Biochemist: The target is the Microcin J25-processing protein McjB C-terminal domain-containing protein from Paenibacillus.

Target sequence: MRIQRLLLLPPEVRRLFPEAWLELGCARFRQRRSFGDYSGAWGKCMEETPWQCEIGQEKSIRHISQAVDLASRYTPWRSSCLVQAAAAMTLLVRRKLDCTLYLGTAKNAAGQLAAHAWVRSGPIYVTGEREMGAFTVVGIFGRRAGTATNTKTADKGSSLF

Starting minibinder: MSWKRLLLIFLAYKLMQDGDNKISEEDKADFMKVIEGYPEEDQEEAKRIISMDLNSAYKYLQQ

Structure prediction before any mutation:
Amino acid sequence: MRIQRLLLLPPEVRRLFPEAWLELGCARFRQRRSFGDYSGAWGKCMEETPWQCEIGQEKSIRHISQAVDLASRYTPWRSSCLVQAAAAMTLLVRRKLDCTLYLGTAKNAAGQLAAHAWVRSGPIYVTGEREMGAFTVVGIFGRRAGTATNTKTADKGSSLF
Amino acid sequence: MSWKRLLLIFLAYKLMQDGDNKISEEDKADFMKVIEGYPEEDQEEAKRIISMDLNSAYKYLQQ
């Protein structure tokens, strides 16, 4: 049933599925860390990455997007928009692909404050595209391939100062 | 980056987390640690704003 649908996916997406599933779990677990520690991995503040990517990268980016979306439906935990964005960024960085995290706010139909997170790599929105148009961007965090704008260890939150 | 922008980002972060939409004392301490390098008057104003209801805090930060 669902397993049969997984076997019909491109082989590249099937290979990404276990990694995406695991990274969704890691991202959810990291949310229990302090805000400073967790957010320090997001990238250089208020700076976008380029909207172009190299030939051949577009397909890889789309496969990551598909894998994260699919895996998020099969985790035993809730994978919020921020969890999915964080997992996608990890997969993109590991593959030396640029990524830009957007954080937005809006008021919903009930007049209550709402927030959304989405990720872009090159010309492709990797996560959160469906709802992003309803939100006003308040934070932008760009991570260029091969840059040291956000270290993984000490001083992860220093780029926010 | 201004402390107001940081607080707005923090509020967005809390709204997206799995859980209730209230800011605990632990959450406040967590944010205050992030802005320890800012002037003390900014830190005190941030503490006051983060204790407001979310809509009031958001309105203030949008000025």
């Amino acid at each position: 049933m669902r397993i049969q649908r997984l076997l019909l996916l491109p082989p590249e997406v099937r290979r990404l599925f276990p990694e995406a599933w695991l990274e969704l779990g890691c991202a959810r677990f990291r949310q229990r860390r302090s805000f400073g520690d967790y957010s320090g991995a997001w990238g250089k503040c208020m700076e976008e990455t380029p909207w172009q990517c190299e030939i051949g990268q577009e397909k890889s980016i789309r496969h990551i997007s598909q894998a994260v979306d699919l895996a998020s439906r099969y985790t035993p935990w809730r994978s919020s928009c921020l969890v999915q964005a964080a997992a996608a960024m990890t997969l993109l960085v590991r593959r030396k692909l640029d990524c830009t995290l957007y954080l937005g706010t809006a008021k919903n139909a009930a007049g209550q404050l709402a927030a959304h997170a989405w990720v872009r790599s090159g010309p492709i929105y990797v996560t959160g595209e469906r709802e992003m148009g309803a939100f006003t961007v308040v934070g932008i965090f760009g991570r260029r391939a091969g840059t040291a704008t956000n270290t993984k260890t000490a001083d992860k939150g220093s780029s926010l100062f | 980056m201004s402390w107001k922008r940081l607080l707005l980002i923090f509020l967005a972060y809390k709204l997206m987390q799995d859980g209730d939409n209230k800011i605990s004392e632990e959450d406040k301490a967590d944010f205050m640690k992030v802005i320890e390098g800012y002037p003390e008057e900014d830190q005190e104003e941030a503490k006051r704003i983060i204790s407001m209801d979310l809509n009031s805090a958001y309105k203030y930060l949008q000025q």

Structural biologist: All structures here are models, and every effect on binding is a computed estimate that no experiment has tested.

Biochemist: The first round pairs Ile9Thr with Tyr38Phe. What do the original residues touch?

Structural biologist: Ile9, in the binder's first helix, rests against the target's Gly139 and Phe141, while the binder's Tyr38 sits in a loop without lasting target contact. The pair is predicted to weaken binding. Thr9 keeps only Phe141, and Phe38 makes no lasting contact either. A smaller, polar residue probably covers this nonpolar patch less well, though neither swap is isolated.

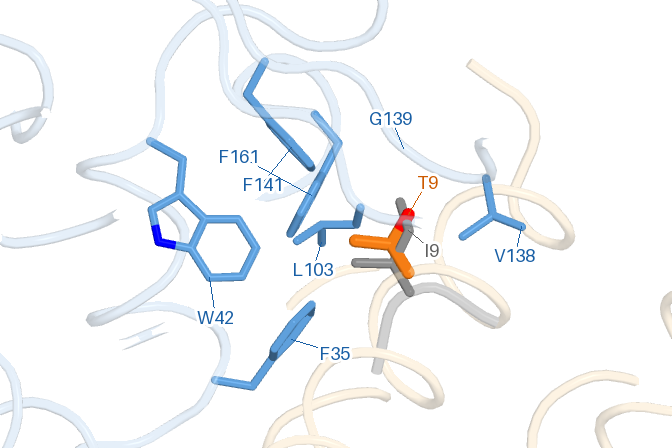
Ile9Thr near the target's Val138, Gly139 and Phe141, with the old side chain gray, the new one orange and target residues blue. Only one of the repeated predictions is pictured each time, with dashes for its possible hydrogen bonds; a bond that most other predictions lack is treated as absent in the text.

Biochemist: What about Leu15Lys, farther along that helix?

Structural biologist: Leu15 lies against the target's Leu113, Ala114 and Ala115. Computed binding goes up, and this design becomes the parent. Lys15 retains Leu113 and Ala115, plausibly through its hydrocarbon stem. Elsewhere, the binder's Leu8 reaches target Thr105 and Ile9 reaches Val138, while Tyr58 loses Thr105. These shifts don't clearly explain the gain.

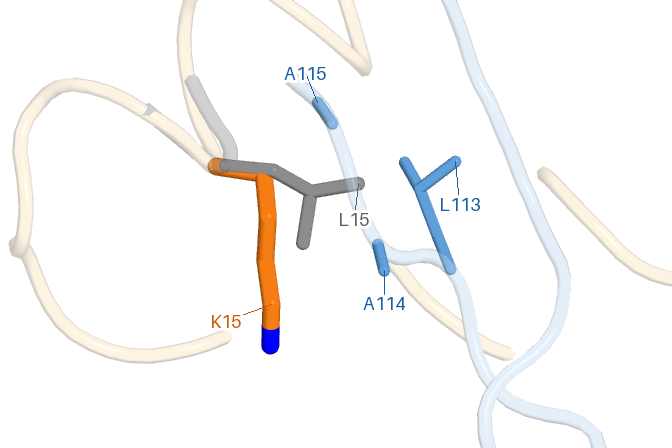
Leu15Lys beside the target's Leu113, Ala114 and Ala115.

Biochemist: How does Asn55His fare in the binder's fourth helix?

Structural biologist: Asn55 touches the target's Gln112 and hydrogen-bonds to the backbone of Leu113. The swap scores level with the parent, which stays. Histidine keeps both interactions and also leans on Leu113, so it seems to do much the same job.

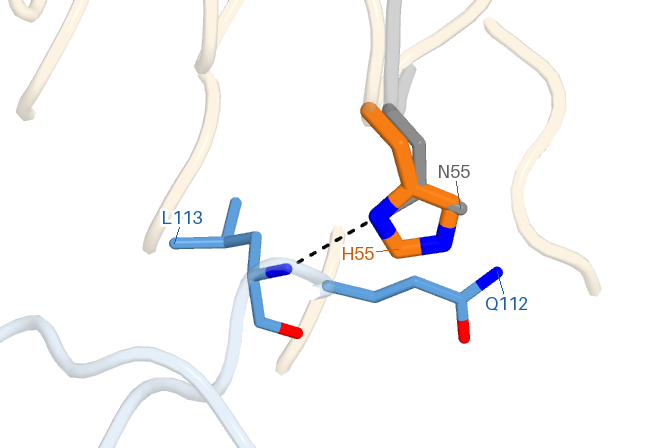
Asn55His beside the target's Gln112 and Leu113.

Biochemist: And Ile9Glu together with Asn55Asp?

Structural biologist: In this parent, Ile9 contacts the target's Phe35, Val138, Gly139 and Phe141, and Asn55 meets Gln112 and Leu113. The combination is expected to hurt, so it is dropped. Asp55 preserves the asparagine's contacts, but Glu9 loses both phenylalanines. A charge in that greasy patch is the likelier cost.

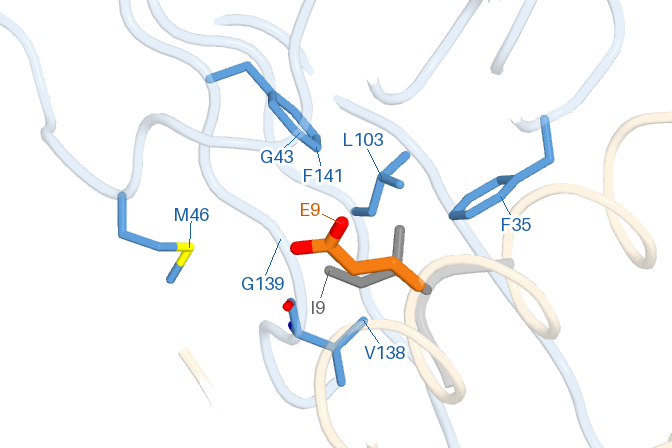
Ile9Glu amid the target's Phe35, Val138, Gly139 and Phe141.

Biochemist: What happens with Lys33Ser?

Structural biologist: Lys33, in the binder's second helix, has no consistent partner on the target. Computed binding is essentially unchanged, and the parent stands. Serine finds no partner either, as fits a position outside the interface.

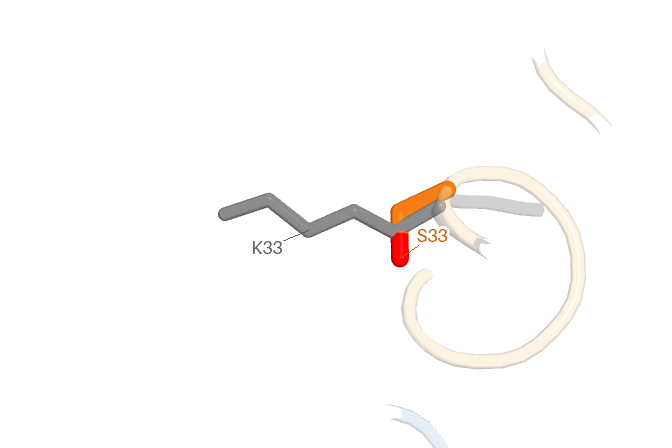
Lys33Ser, with no target residue near enough to be drawn.

Biochemist: Back at position 15, what does Lys15Trp do?

Structural biologist: The lysine lies along the target's Leu113 and Ala115. Tryptophan scores about the same, so lysine stays. Trp15 keeps those contacts and adds Ala114 and a hydrogen bond to the Leu113 backbone. Evidently a positive charge isn't required here, and extra contacts needn't bring a predicted gain.

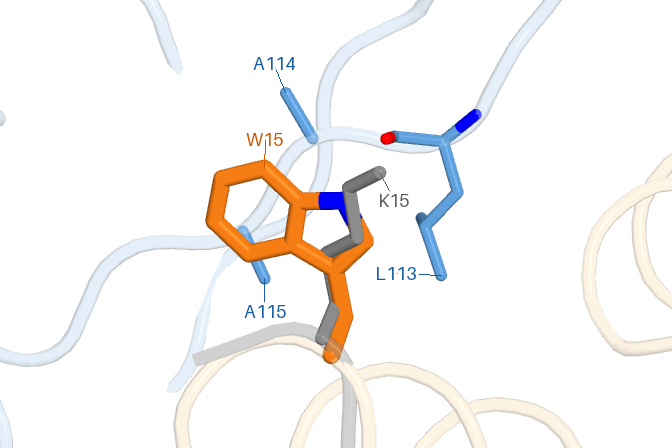
Lys15Trp against the target's Leu113, Ala114 and Ala115.

Biochemist: The next round combines Leu54Lys and Lys59Asp. Where do they sit?

Structural biologist: Both are in the binder's fourth helix, where Leu54 contacts the target's Leu113 and Lys59 only grazes Gly111. Together they are predicted to strengthen binding, and both enter the new parent. Lys54 hardly reaches Leu113, but Asp59 forms a salt bridge with target Lys107. The binder's Tyr58 also regains its hydrogen bond to Thr105, and Leu6 meets target Trp42. Placing an acid near the target's lysine is a plausible explanation, although the credit belongs to the pair.

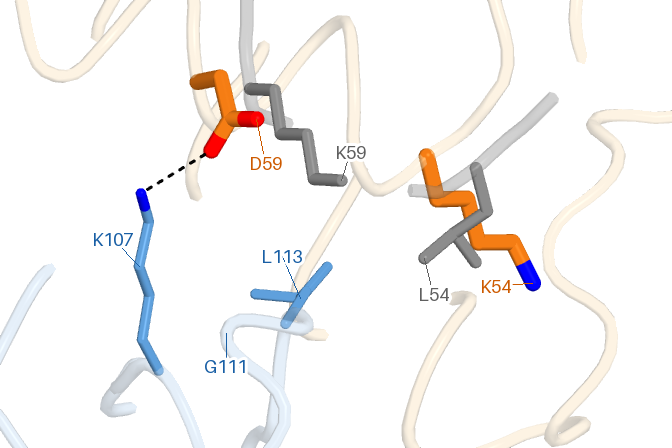
Leu54Lys and Lys59Asp near the target's Lys107, Gly111 and Leu113.

Biochemist: What does Asn55Asp do by itself?

Structural biologist: Asn55 still touches the target's Gln112 and bonds to the Leu113 backbone. The swap is expected to make little difference and isn't kept. Aspartate, nearly identical in shape, holds both interactions. That points to Ile9Glu as the trouble in the earlier pairing, though the parent has since changed.

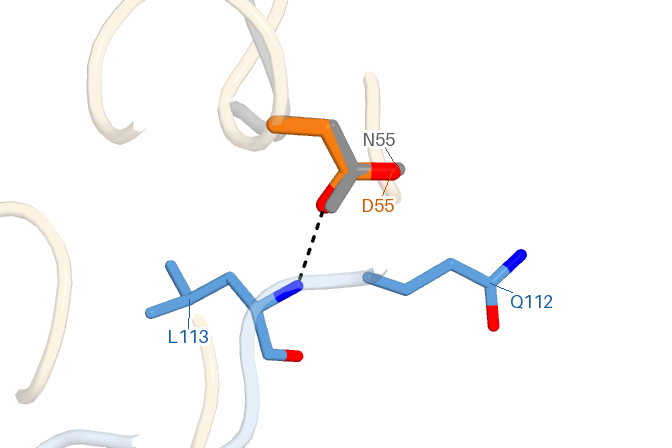
Asn55Asp beside the target's Gln112 and Leu113.

Biochemist: Suppose Lys15Tyr comes with Asn55Glu?

Structural biologist: Lys15 contacts the target's Leu113 and Ala115, and Asn55 engages Gln112 and Leu113. Computed binding goes down sharply, so neither is adopted. Tyr15 loses Ala115, and Glu55 keeps the backbone bond but loses Gln112. Since tryptophan and aspartate are tolerated at these respective positions, bulk or charge alone is a poor explanation. Their particular shapes may fit badly, but either swap could be responsible.

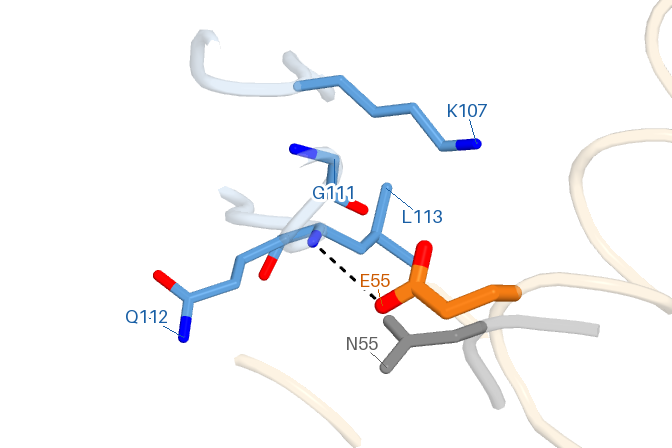
Asn55Glu near the target's Lys107, Gln112 and Leu113.

Biochemist: How about Ile9Val with Leu11Ala, both in the first helix?

Structural biologist: Ile9 now nestles among the target's Trp42, Val138, Gly139 and Phe141, while Leu11 just brushes Leu113. This design scores far below the parent. Val9 loses Gly139 and Phe141, and Ala11 remains marginal. Valine may underfill the patch, and trimming Leu11 might also loosen the binder's own packing.

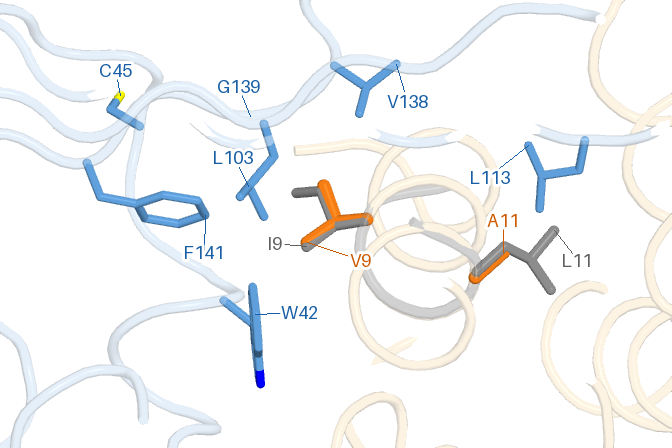
Ile9Val and Leu11Ala with the target's Trp42, Leu113, Val138, Gly139 and Phe141.

Biochemist: And Leu11Phe plus Tyr58Phe?

Structural biologist: Leu11 has only that faint contact with the target's Leu113. Tyr58 hydrogen-bonds to Thr105 and lies against it, Lys107 and Leu113. The pair is expected to hurt and is set aside. Phe11 remains peripheral, while Phe58 keeps the packing and adds Ala106 but has no hydroxyl for the bond. That loss might matter, or the ring at 11 might crowd the binder itself.

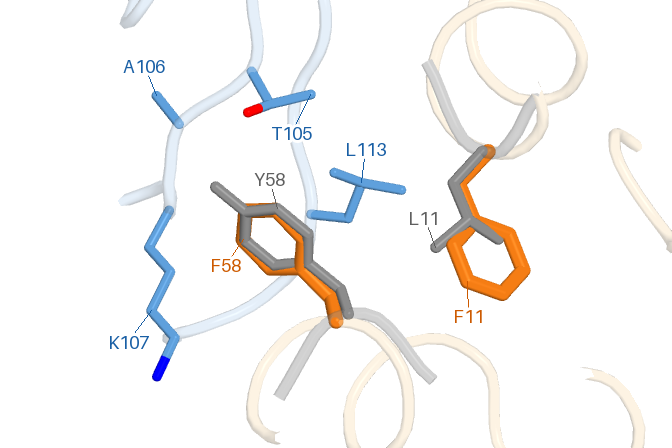
Leu11Phe and Tyr58Phe near the target's Thr105, Ala106, Lys107 and Leu113.

Biochemist: What of two swaps in the binder's loops, Met1Pro and Asp18Asn?

Structural biologist: Met1 touches the target's Gly43 and Cys45, and Asp18 has no persistent contact in this parent. Computed binding holds steady, and the parent is retained. Pro1 keeps only Gly43, Asn18 stays unengaged, and the binder's Arg5 picks up target Met46. Both positions seem peripheral.

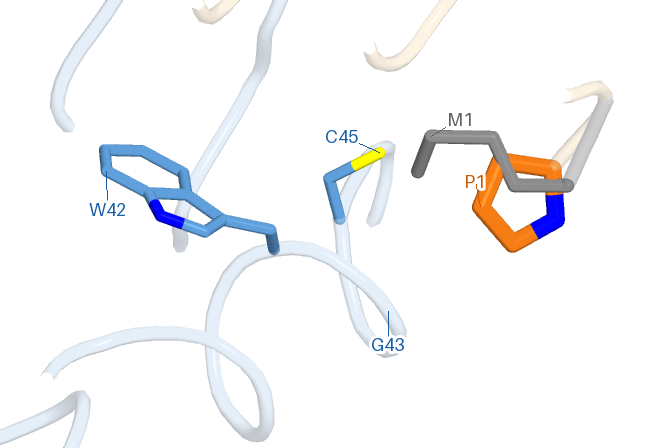
Met1Pro near the target's Trp42, Gly43 and Cys45.

Biochemist: Where does Phe10Gly with Lys15Leu lead?

Structural biologist: Phe10 sits against the target's Phe35, and Lys15 against Leu113 and Ala115. The swaps are predicted to weaken binding greatly and are discarded. Leu15 keeps the lysine's contacts, but Gly10 scarcely reaches Phe35, which the binder's Val34 also loses. Glycine removes an aromatic contact and tends to destabilize helices, so it is a strong suspect. Restoring leucine also undoes an earlier gain and may contribute.

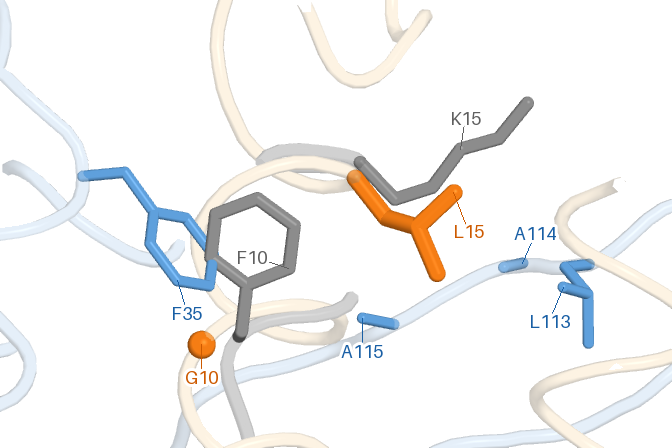
Phe10Gly and Lys15Leu with the target's Phe35, Leu113, Ala114 and Ala115.

Biochemist: What about the neighboring swaps Tyr58Met and Asp59His?

Structural biologist: Tyr58 engages the target's Thr105, Lys107 and Leu113, and Asp59 pairs with Lys107. The variant scores below the parent, which carries on. Met58 holds only Leu113, and His59 merely skims Lys107 and Leu113, though the binder's Gln62 gains a hydrogen bond to Thr105. Losing the salt bridge along with the ring probably outweighs that.

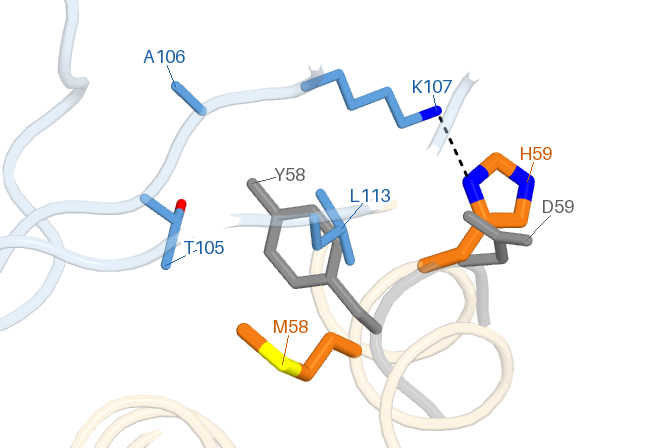
Tyr58Met and Asp59His near the target's Thr105, Lys107 and Leu113.

Biochemist: And Met1Pro alone?

Structural biologist: Met1 starts against the target's Gly43 and Cys45. The swap is expected neither to help nor to hurt, so methionine stays. Again Pro1 gives up Cys45 while the binder's Arg5 gains Met46, suggesting an adaptable chain end.

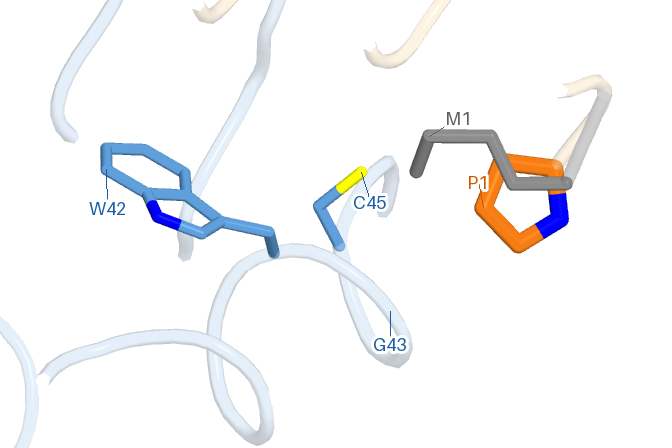
Met1Pro beside the target's Trp42, Gly43 and Cys45.

Biochemist: How does Met1Leu do alongside Tyr58Thr?

Structural biologist: Met1 has those same target contacts, and Tyr58 bonds to Thr105 while touching Lys107 and Leu113. The result scores roughly even with the parent and isn't carried forward. Leu1 keeps Cys45 and Thr58 keeps only Leu113, but the binder's Asn55 now hydrogen-bonds to target Lys107, which may compensate. So the tyrosine appears replaceable in some settings, and its loss alone may not explain the earlier declines.

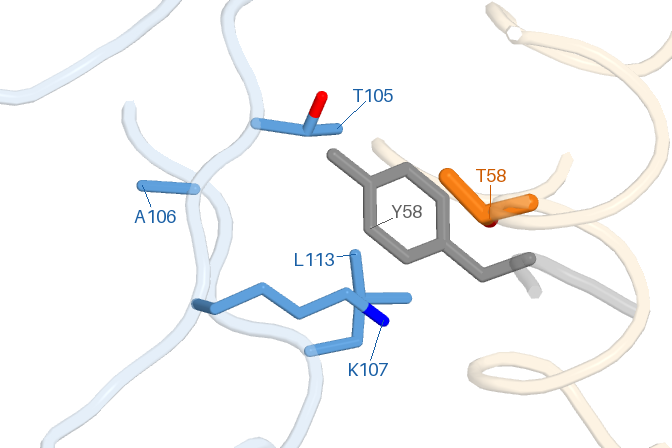
Tyr58Thr near the target's Thr105, Lys107 and Leu113.

Biochemist: What does Asp30Asn do in the binder's second helix?

Structural biologist: Asp30 lightly brushes the target's Ser34, Phe35 and Gly36. Computed binding stays about where it is, and the parent remains. Asn30 only skims Ser34, so the charge at this edge probably contributes little.

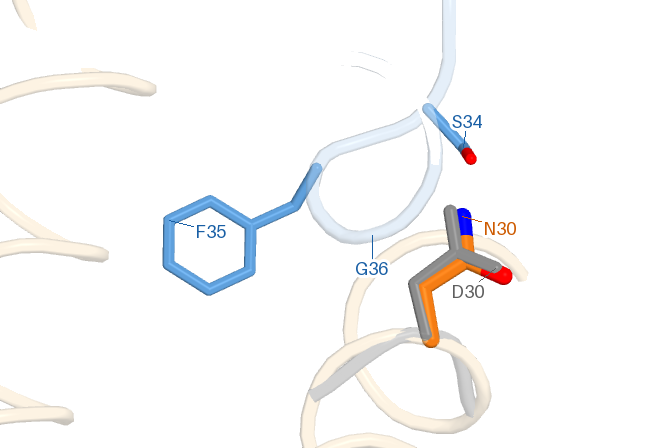
Asp30Asn near the target's Ser34, Phe35 and Gly36.

Biochemist: Which design comes out best overall?

Structural biologist: The one carrying Leu15Lys, Leu54Lys and Lys59Asp. It is predicted to bind more strongly than the starting design, and its interface is modeled with confidence.

Its sequence is: MSWKRLLLIFLAYKKMQDGDNKISEEDKADFMKVIEGYPEEDQEEAKRIISMDKNSAYDYLQQ

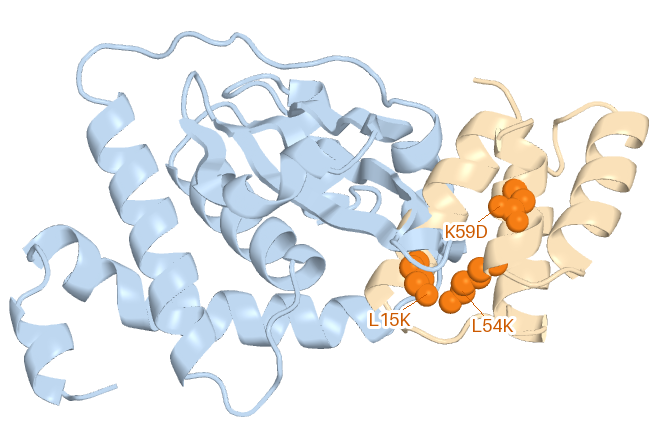
The final complex, with the target pale blue, the binder pale orange and the side chains that differ from the start as orange spheres.

Biochemist: So what does this target want from a binder?

Structural biologist: The predictions favor a first helix with substantial hydrophobic side chains: isoleucine at 9 against the target's Trp42, Val138, Gly139 and Phe141, and phenylalanine at 10 against Phe35. At 15, lysine or tryptophan suits the target's Leu113 and Ala115. The binder's Tyr13 and Met16 cover target Leu82 and nearby residues, and Arg5 and Gln17 bond to the target's backbone, but none of those is varied.

In the fourth helix, the models favor aspartate at 59 facing target Lys107, introduced together with lysine at 54. Position 55 accepts asparagine, aspartate or histidine, each bonding to the target's Leu113 backbone. Tyrosine at 58 fits against target Thr105 without appearing essential, and binder positions 1, 18, 30 and 33 tolerate the swaps tried.

The predictions argue against smaller or polar residues at 9, glycine at 10, and combining tyrosine at 15 with glutamate at 55. They also counsel caution in replacing Leu11 or giving up the salt bridge at 59. All of these warnings come from paired swaps, so the blame on any single residue is an inference.